Reshaping an antibody against a DUF4242 protein

The target is a DUF4242 domain-containing protein from Pseudomonadota. Its sequence, possibly one domain of the protein, is: MTDPTFAGRSPLDDTGNQYIIERTVPGADRLTAAELKAISQKSRMILEALGPQIQWQQSYVAEGKFYCVYEAPNKDIIAKHAELGGFPADRIVQVCRMIGPQTAEDI

The binder is an antibody Fv, numbered sequentially along each chain, and it starts as: VH: QVQLQQWGAGLLKPSETLSLTCAVYGGSFSGYAWSWIRQPPGKGLEWIGEIEQSGFTVYNPSLKSRVTMSVDTSKNQFSLKVSSVTAADTAVYFCARNRPYLFHFEVWGKGTTVTVSS VL: QSVLTQPPSASGTPGQRVSISCSGSSSNIENINVWWYQQLPGTAPKLLIFFNDERPSGVPDRFSGSKSGTSASLAISGLRSEDEADYYCAAFDVANFQSVFGTGTKVTVL

Computed backbone of the complex, before any changes:
Amino acid sequence: MTDPTFAGRSPLDDTGNQYIIERTVPGADRLTAAELKAISQKSRMILEALGPQIQWQQSYVAEGKFYCVYEAPNKDIIAKHAELGGFPADRIVQVCRMIGPQTAEDI
Amino acid sequence: QVQLQQWGAGLLKPSETLSLTCAVYGGSFSGYAWSWIRQPPGKGLEWIGEIEQSGFTVYNPSLKSRVTMSVDTSKNQFSLKVSSVTAADTAVYFCARNRPYLFHFEVWGKGTTVTVSS
Amino acid sequence: QSVLTQPPSASGTPGQRVSISCSGSSSNIENINVWWYQQLPGTAPKLLIFFNDERPSGVPDRFSGSKSGTSASLAISGLRSEDEADYYCAAFDVANFQSVFGTGTKVTVL
């Protein structure tokens, strides 16, 4: 069973092009739905200006942090995007595997 | 401690272009957004716009047709231009810093008084 | 077209509590965060309250913020002569993608 809320809805797919970016945003868990909408609109505009090499998949907001999932050809493009976009990444992690309930299924 | 130092011409005639610069000392230029805010004499604060290191800008819709902001990352500076000024553009102009995704301004310059003569 | 409306003035004697309201042109202030700035005469504004009720480091606890229903409020308890200043609420207007400031309140210490 695949999780329909993730980009690339297949477990065990090659995720070598996916990255998780940790960003500290003090008070992020206090941002309202309206403010998060504005932040998302701004992020989309910045990403469109940087071109198609980097694709924003989703972000998780928790405890004064954003955990953002991107698809990109390499880590250096992600790091450059973070630097130029005015929101430095605390940590950039390449995803090597995705697992979920579907991963547990036998044939 | 981060400090913002600002300068520019203080006396203009109508139709001229206002040009102001803000330099960032004692802190990082990258990782933040940079704004201009103005205050007409005896009146409240009006946000003009913000710019990020990439050159990406967001402007106050009421001023958008006349406003241009830019960055010079080699000098840790950002600038404001307002074209076709009138007496209504007379104000103290402040530069300010906010964190990305946060909308409040934690650090402010001391202000530059701009007067547009009649 | 968000407008943040404040009373133009407020006053008190030393030691009193003064409250300043901030309301939107509609009832949608409940869906946004509000912050407050203090502007002493002849100076730049200073962040006083953010996220409705949090104080930055260095701001005394006699300054407090709250938000209820359709308005936000800044309260100054134990009013002191150095609190004589202009106070502005502020928020982000999502519809127009801009930061907005309130109309401002001049606090006078009698």

The site includes a target helix carrying E35, I39 and K42, the preceding loop around V25 and R30, and a stretch from A82 to P88. Antibody residues are labelled heavy or light; all others belong to the target. Every structure and outcome here is a computer prediction, not a laboratory measurement. Each design modifies the best so far, called the incumbent.

Problem: Heavy Y101 rests against V25, I39 and F66 and hydrogen-bonds to S43. What would you expect from Y to H at heavy position 101?

Solution: Expect roughly unchanged binding. Histidine loses the hydrogen bond but keeps the packing, which probably matters more. The starting design remains the incumbent.

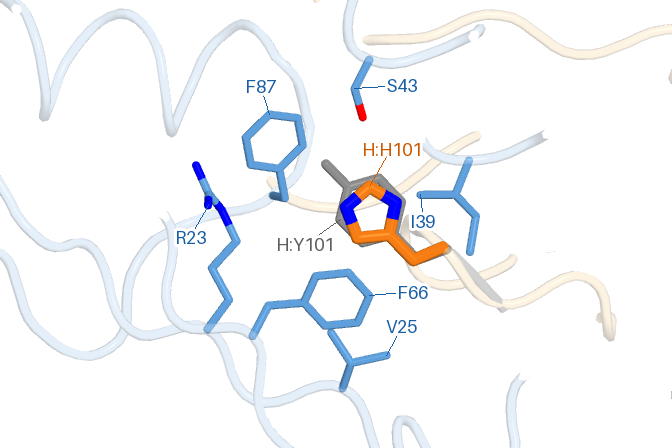
Y to H at heavy 101, with the old side chain gray, the new orange, and target residues including V25, I39 and F66 blue. These views use one predicted model apiece and draw its polar contacts as dashes; some don't hold up in repeat predictions, and the text doesn't count them.

Problem: Light V94 touches A34 and A38. Does V to W at light position 94, with Y to L at heavy 101, compromise binding?

Solution: Yes, predicted binding suffers. Leucine gives up I39, F66 and S43, tryptophan shifts toward E35, and heavy E50 loses its salt bridge to K42. Either change could be responsible.

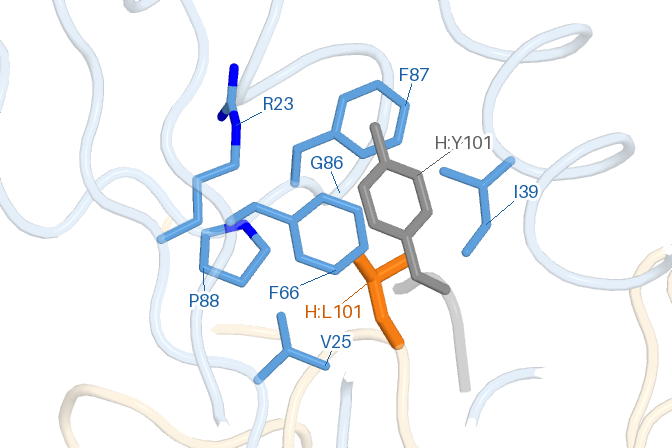
Y to L at heavy 101, near V25, I39 and F87.

Problem: Heavy E50 pairs with K42. Would E to Y at heavy position 50 outcompete the incumbent?

Solution: No, it is predicted to lose. Tyrosine only grazes K42, and heavy F56 slips off I46. The lysine probably favors a negative charge here over a bulky neutral ring.

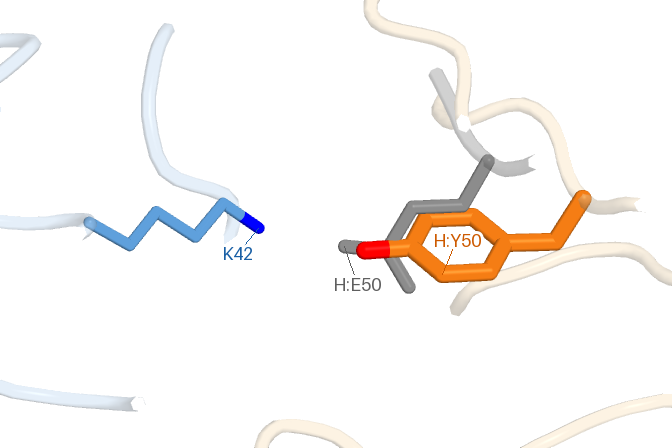
E to Y at heavy 50, beside K42.

Problem: Light F51 lies against G27, R30 and L31, while light I32 brushes T32 and E35. Do F to E at light 51, I to G at light 32 and E to W at heavy 50 make a weaker or stronger partner?

Solution: Far weaker in the prediction, with no reliable bound arrangement. Removing both aromatic packing and a salt bridge may be too much.

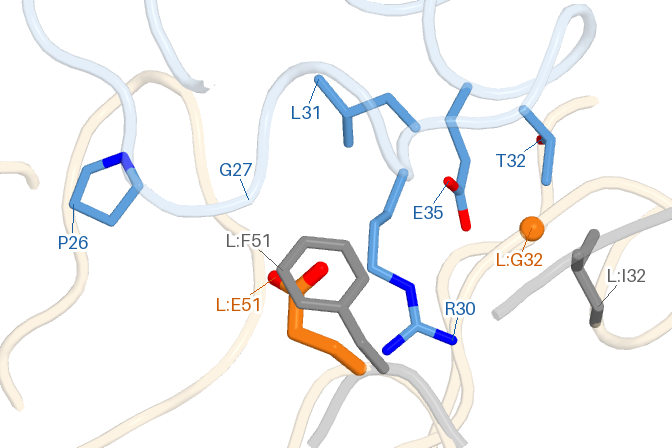
F to E at light 51 and I to G at light 32, overlaid on the earlier pose near R30 and E35.

Problem: Heavy P100 touches G86 and F87, and heavy Y101 covers V25, I39 and F66. Would P to F at heavy 100 with Y to H at heavy 101 bind better or worse?

Solution: Better, as modelled, and this becomes the incumbent. Phenylalanine spreads across V25, P26, F87 and P88, while histidine moves to K42, G86 and F87. Histidine alone makes little difference, so the larger nonpolar surface at heavy 100 probably helps, perhaps depending on the pairing.

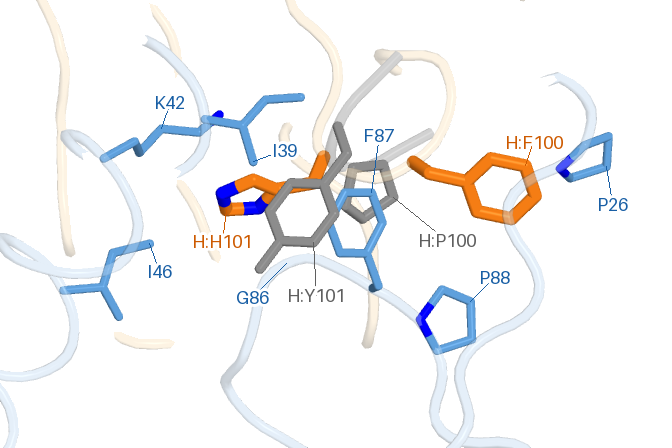
P to F at heavy 100 and Y to H at heavy 101, near P26, K42 and F87.

Problem: Heavy Y32 skims G85 and G86, and heavy Q53 skims E83 and L84. Do Y to Q at heavy 32 and Q to V at heavy 53 strengthen binding?

Solution: No, predicted binding stays about the same, and neither is kept. Both replacements remain on the fringe, which may be why.

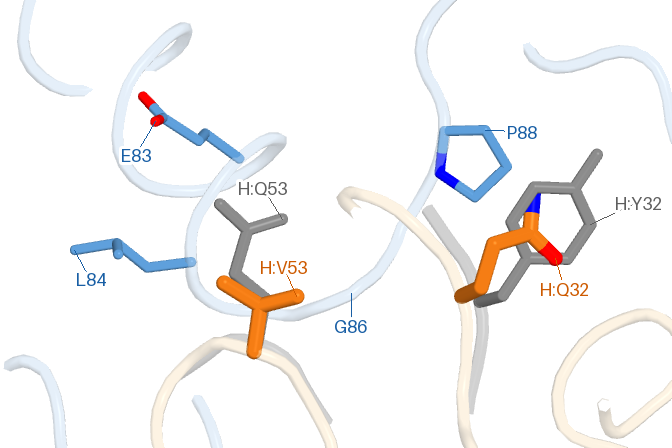
Y to Q at heavy 32 and Q to V at heavy 53, near E83, L84 and G86.

Problem: Heavy L102 contacts L31, I39 and F87; heavy F103 contacts A38 and K42; light I32 contacts A34 and E35. What would you expect from L to I at heavy 102, F to Y at heavy 103 and I to L at light 32?

Solution: Expect much weaker binding. No dependable pose emerges. These changes look conservative, but closely fitted positions may not accept altered branching or an added hydroxyl.

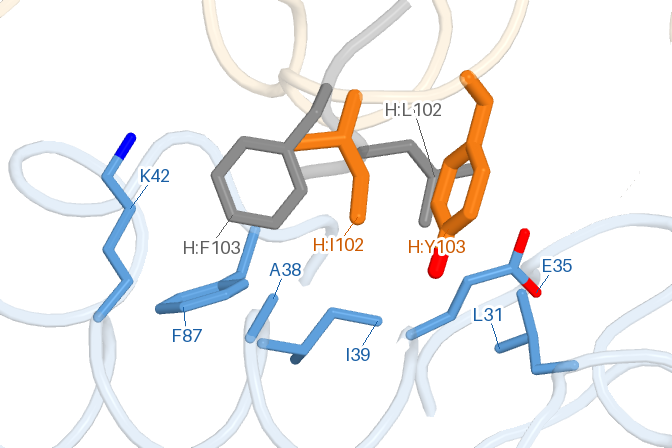
L to I at heavy 102 and F to Y at heavy 103, near L31, A38 and I39.

Problem: Heavy E52 forms a salt bridge with K42, heavy F56 covers K42, M45 and I46, and heavy F103 meets the same helix. Do E to T at heavy 52, F to L at heavy 56 and F to V at heavy 103 compromise binding?

Solution: Yes, computed binding falls sharply. Threonine bonds to the L84 backbone and leucine keeps M45 and I46, but valine makes no lasting contact. Stripping aromatic rings from the helix is a plausible cause.

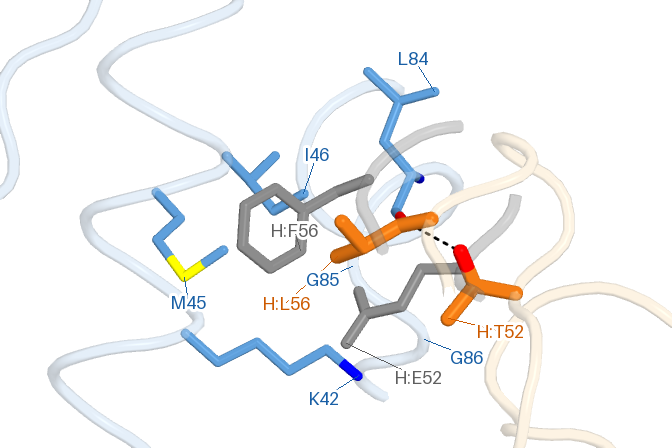
E to T at heavy 52 and F to L at heavy 56, near K42, M45 and L84.

Problem: Heavy A33 grazes K42, while heavy L102 and heavy F103 sit around I39 and A38. Would A to S at heavy 33, L to I at heavy 102 and F to R at heavy 103 outcompete the incumbent?

Solution: No, the design is predicted to lose badly. Serine stays marginal, isoleucine only brushes V25 and P26, arginine finds no steady partner, and the heavy E50 salt bridge breaks. Lost nonpolar packing probably contributes.

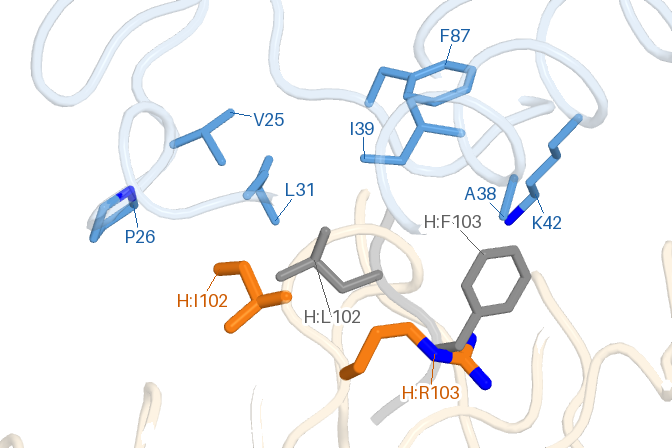
L to I at heavy 102 and F to R at heavy 103, near L31, I39 and K42.

Problem: Light N33 hydrogen-bonds to E35 and the backbone of R30. Does N to V at light position 33 make a weaker or stronger partner?

Solution: Far weaker, the prediction suggests, with no trustworthy pose. Valine's side chain cannot form hydrogen bonds, so this lone change points to the asparagine as a polar anchor.

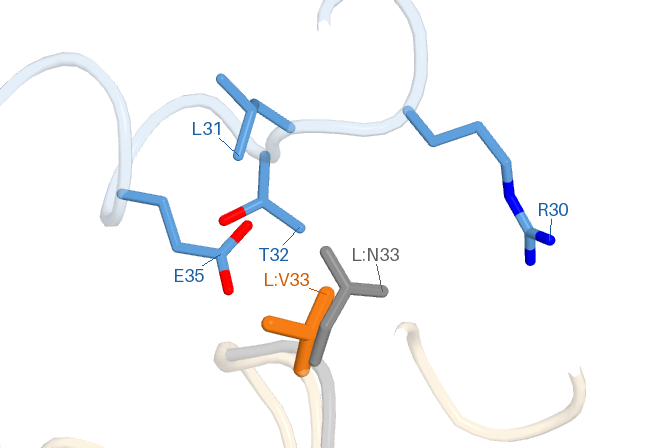
N to V at light 33, overlaid on the earlier pose near R30 and E35.

Problem: Heavy Q53 skims E83 and L84, heavy H101 touches K42, G86 and F87, and light F51 covers the R30 loop. Would Q to Y at heavy 53, H to L at heavy 101 and F to S at light 51 bind better or worse?

Solution: Much worse, as modelled. Tyrosine finds L84 and leucine meets I39 and F87, but serine keeps only a backbone hydrogen bond to R30. Losing the light F51 ring is one suspect, and leucine at heavy 101 is another.

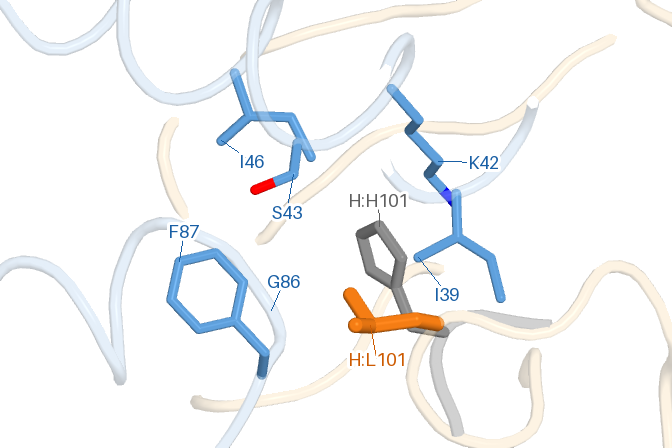
H to L at heavy 101, near I39, K42 and F87.

Problem: Heavy F100 spans V25, P26, F87 and P88, and light F97 touches A38, Q41 and M45. Do F to P at heavy 100 and F to Y at light 97 strengthen binding?

Solution: No, predicted binding weakens. Proline rests only on G86 and tyrosine scarcely reaches K42, so thinner packing at either position could explain it.

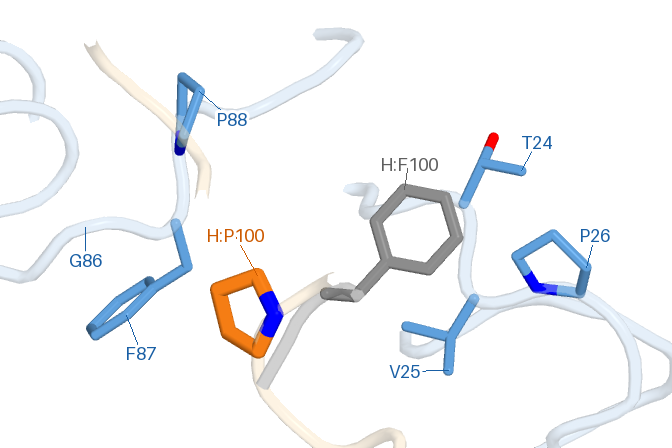
F to P at heavy 100, near V25, G86 and F87.

Problem: Light I32 contacts A34 and E35, and light N52 grazes R30. What would you expect from I to T at light 32 and N to D at light 52?

Solution: Expect little difference in binding, so the incumbent stays. Threonine keeps E35, and aspartate never settles against R30, so its charge apparently adds little.

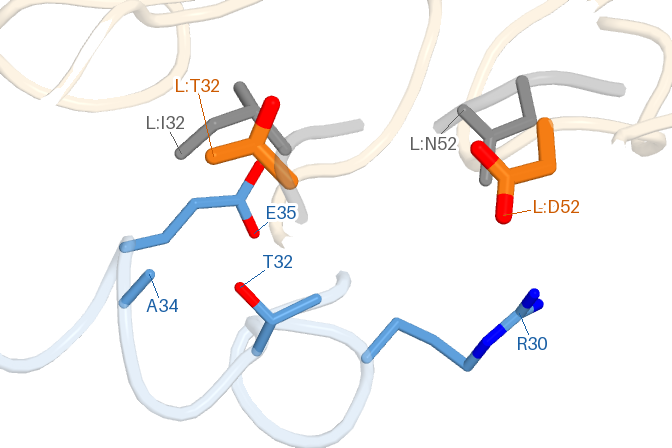
I to T at light 32 and N to D at light 52, near R30 and E35.

Problem: Heavy S30 brushes E83, and heavy Y32 brushes G85 and G86. Do S to P at heavy 30 and Y to T at heavy 32 compromise binding?

Solution: No, computed binding is about level, and neither is kept. Threonine's backbone bonds to that of G86, while heavy F100 loses P26 and P88. The gains and losses may cancel.

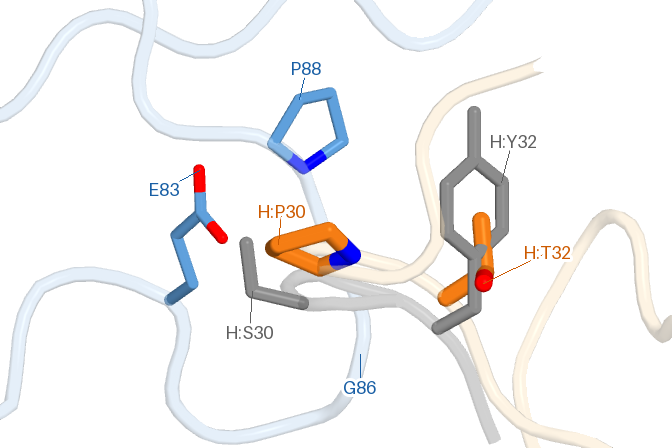
S to P at heavy 30 and Y to T at heavy 32, near E83 and G86.

Problem: Heavy E52 pairs with K42. Would E to V at heavy position 52 outcompete the incumbent?

Solution: Yes, it is predicted to, and it becomes the incumbent. Valine settles on G85, heavy Q53 hydrogen-bonds to E83, and heavy S54 to the L84 backbone. A closer fit along this stretch seems to outweigh losing the salt bridge and some heavy F100 packing.

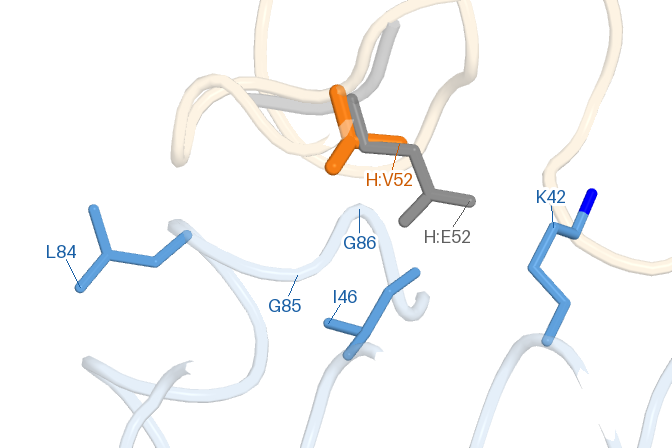
E to V at heavy 52, near K42, L84 and G85.

Problem: Heavy G31 lightly touches G86, F87 and P88. Does G to N at heavy position 31 make a weaker or stronger partner?

Solution: Neither, by prediction, so the incumbent stands. Asparagine bonds to the backbones of A82 and F87, but heavy Q53 loses its bond to E83. New hydrogen bonds may merely replace ones to water.

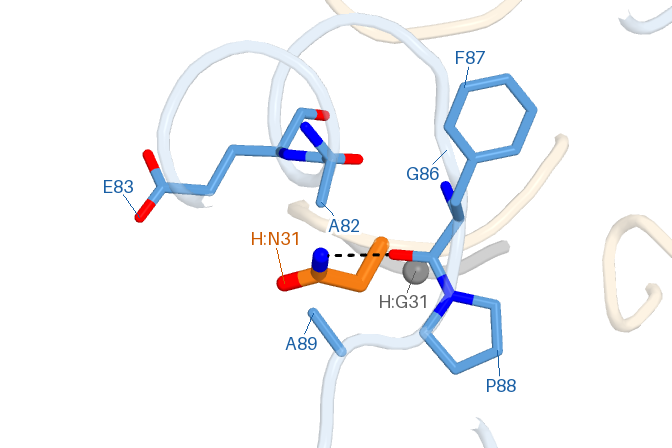
G to N at heavy 31, near A82, E83 and F87.

Problem: Heavy H101 now rests on V25, I39, F66 and P88, heavy H104 has no steady contact, and light F92 touches A38. Would H to Y at heavy 101, H to F at heavy 104 and F to Y at light 92 bind better or worse?

Solution: About the same, as modelled, and none is kept. Heavy Y101 hydrogen-bonds to R23 and light Y92 to K42, while heavy F104 stays unengaged. Either ring at heavy 101 again seems adequate.

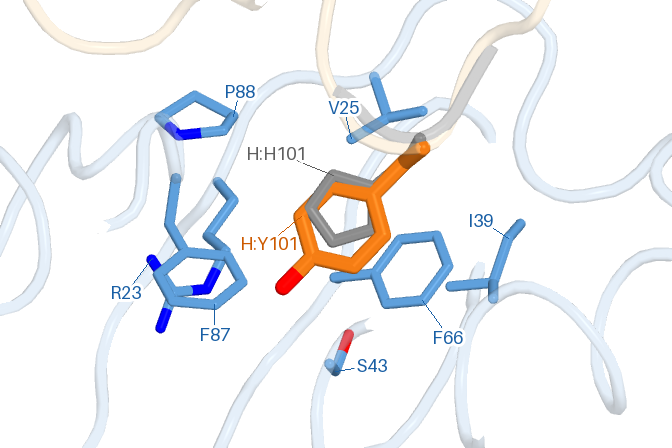
H to Y at heavy 101, near R23, V25 and F66.

Problem: Heavy G31 skims the F87 loop, heavy N98 has no steady contact, and light I32 touches E35. Do G to N at heavy 31, N to R at heavy 98 and I to T at light 32 strengthen binding?

Solution: Yes, predicted binding strengthens, and all three are kept. Asparagine again bonds to the A82 and F87 backbones, threonine keeps E35, and heavy F103 gains L31. Arginine sits near K42, where like charges should repel. Since the asparagine alone makes little difference, the contacts do not readily explain the gain.

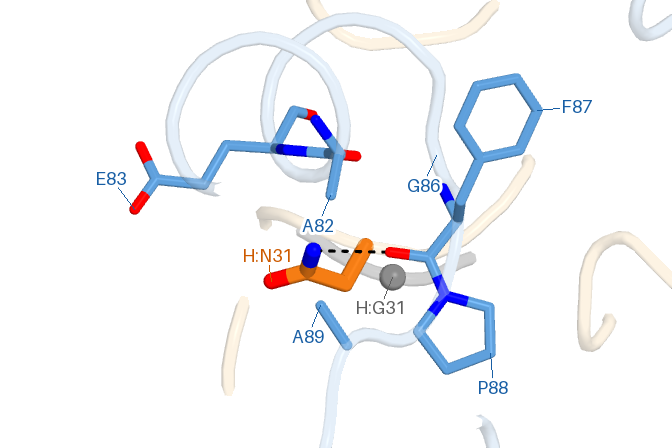
G to N at heavy 31, beside A82, F87 and P88.

This last design is the best overall, with far better predicted binding than the start. It carries N31, V52, R98, F100 and H101 in the heavy chain and T32 in the light chain: VH: QVQLQQWGAGLLKPSETLSLTCAVYGGSFSNYAWSWIRQPPGKGLEWIGEIVQSGFTVYNPSLKSRVTMSVDTSKNQFSLKVSSVTAADTAVYFCARRRFHLFHFEVWGKGTTVTVSS VL: QSVLTQPPSASGTPGQRVSISCSGSSSNIENTNVWWYQQLPGTAPKLLIFFNDERPSGVPDRFSGSKSGTSASLAISGLRSEDEADYYCAAFDVANFQSVFGTGTKVTVL

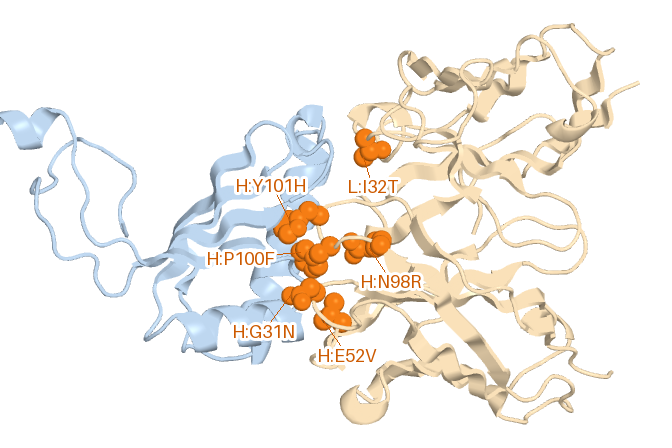
The final complex, with the target pale blue, the binder pale orange and side chains that differ from the start as orange spheres.

The predictions favor a largely nonpolar center held by polar anchors. At the center, they favor phenylalanine at heavy 100 against F87 and the K42 helix, histidine or tyrosine at heavy 101 over V25, I39 and F66, leucine at heavy 102 and phenylalanine at heavy 103. Phenylalanines at heavy 56, light 51 and light 97 also look worth keeping, although most of this evidence comes from combined changes.

The clearest anchors are asparagine at light 33, bonding to R30 and E35, and glutamate at heavy 50, facing K42. At heavy 52, a small nonpolar valine against G85 is favored over another salt bridge, while heavy 30 and heavy 32 appear tolerant. The predictions argue against replacing the anchors with nonpolar or bulky side chains, shrinking the packed rings, putting a charge at heavy 103, or assuming that extra hydrogen bonds alone will help.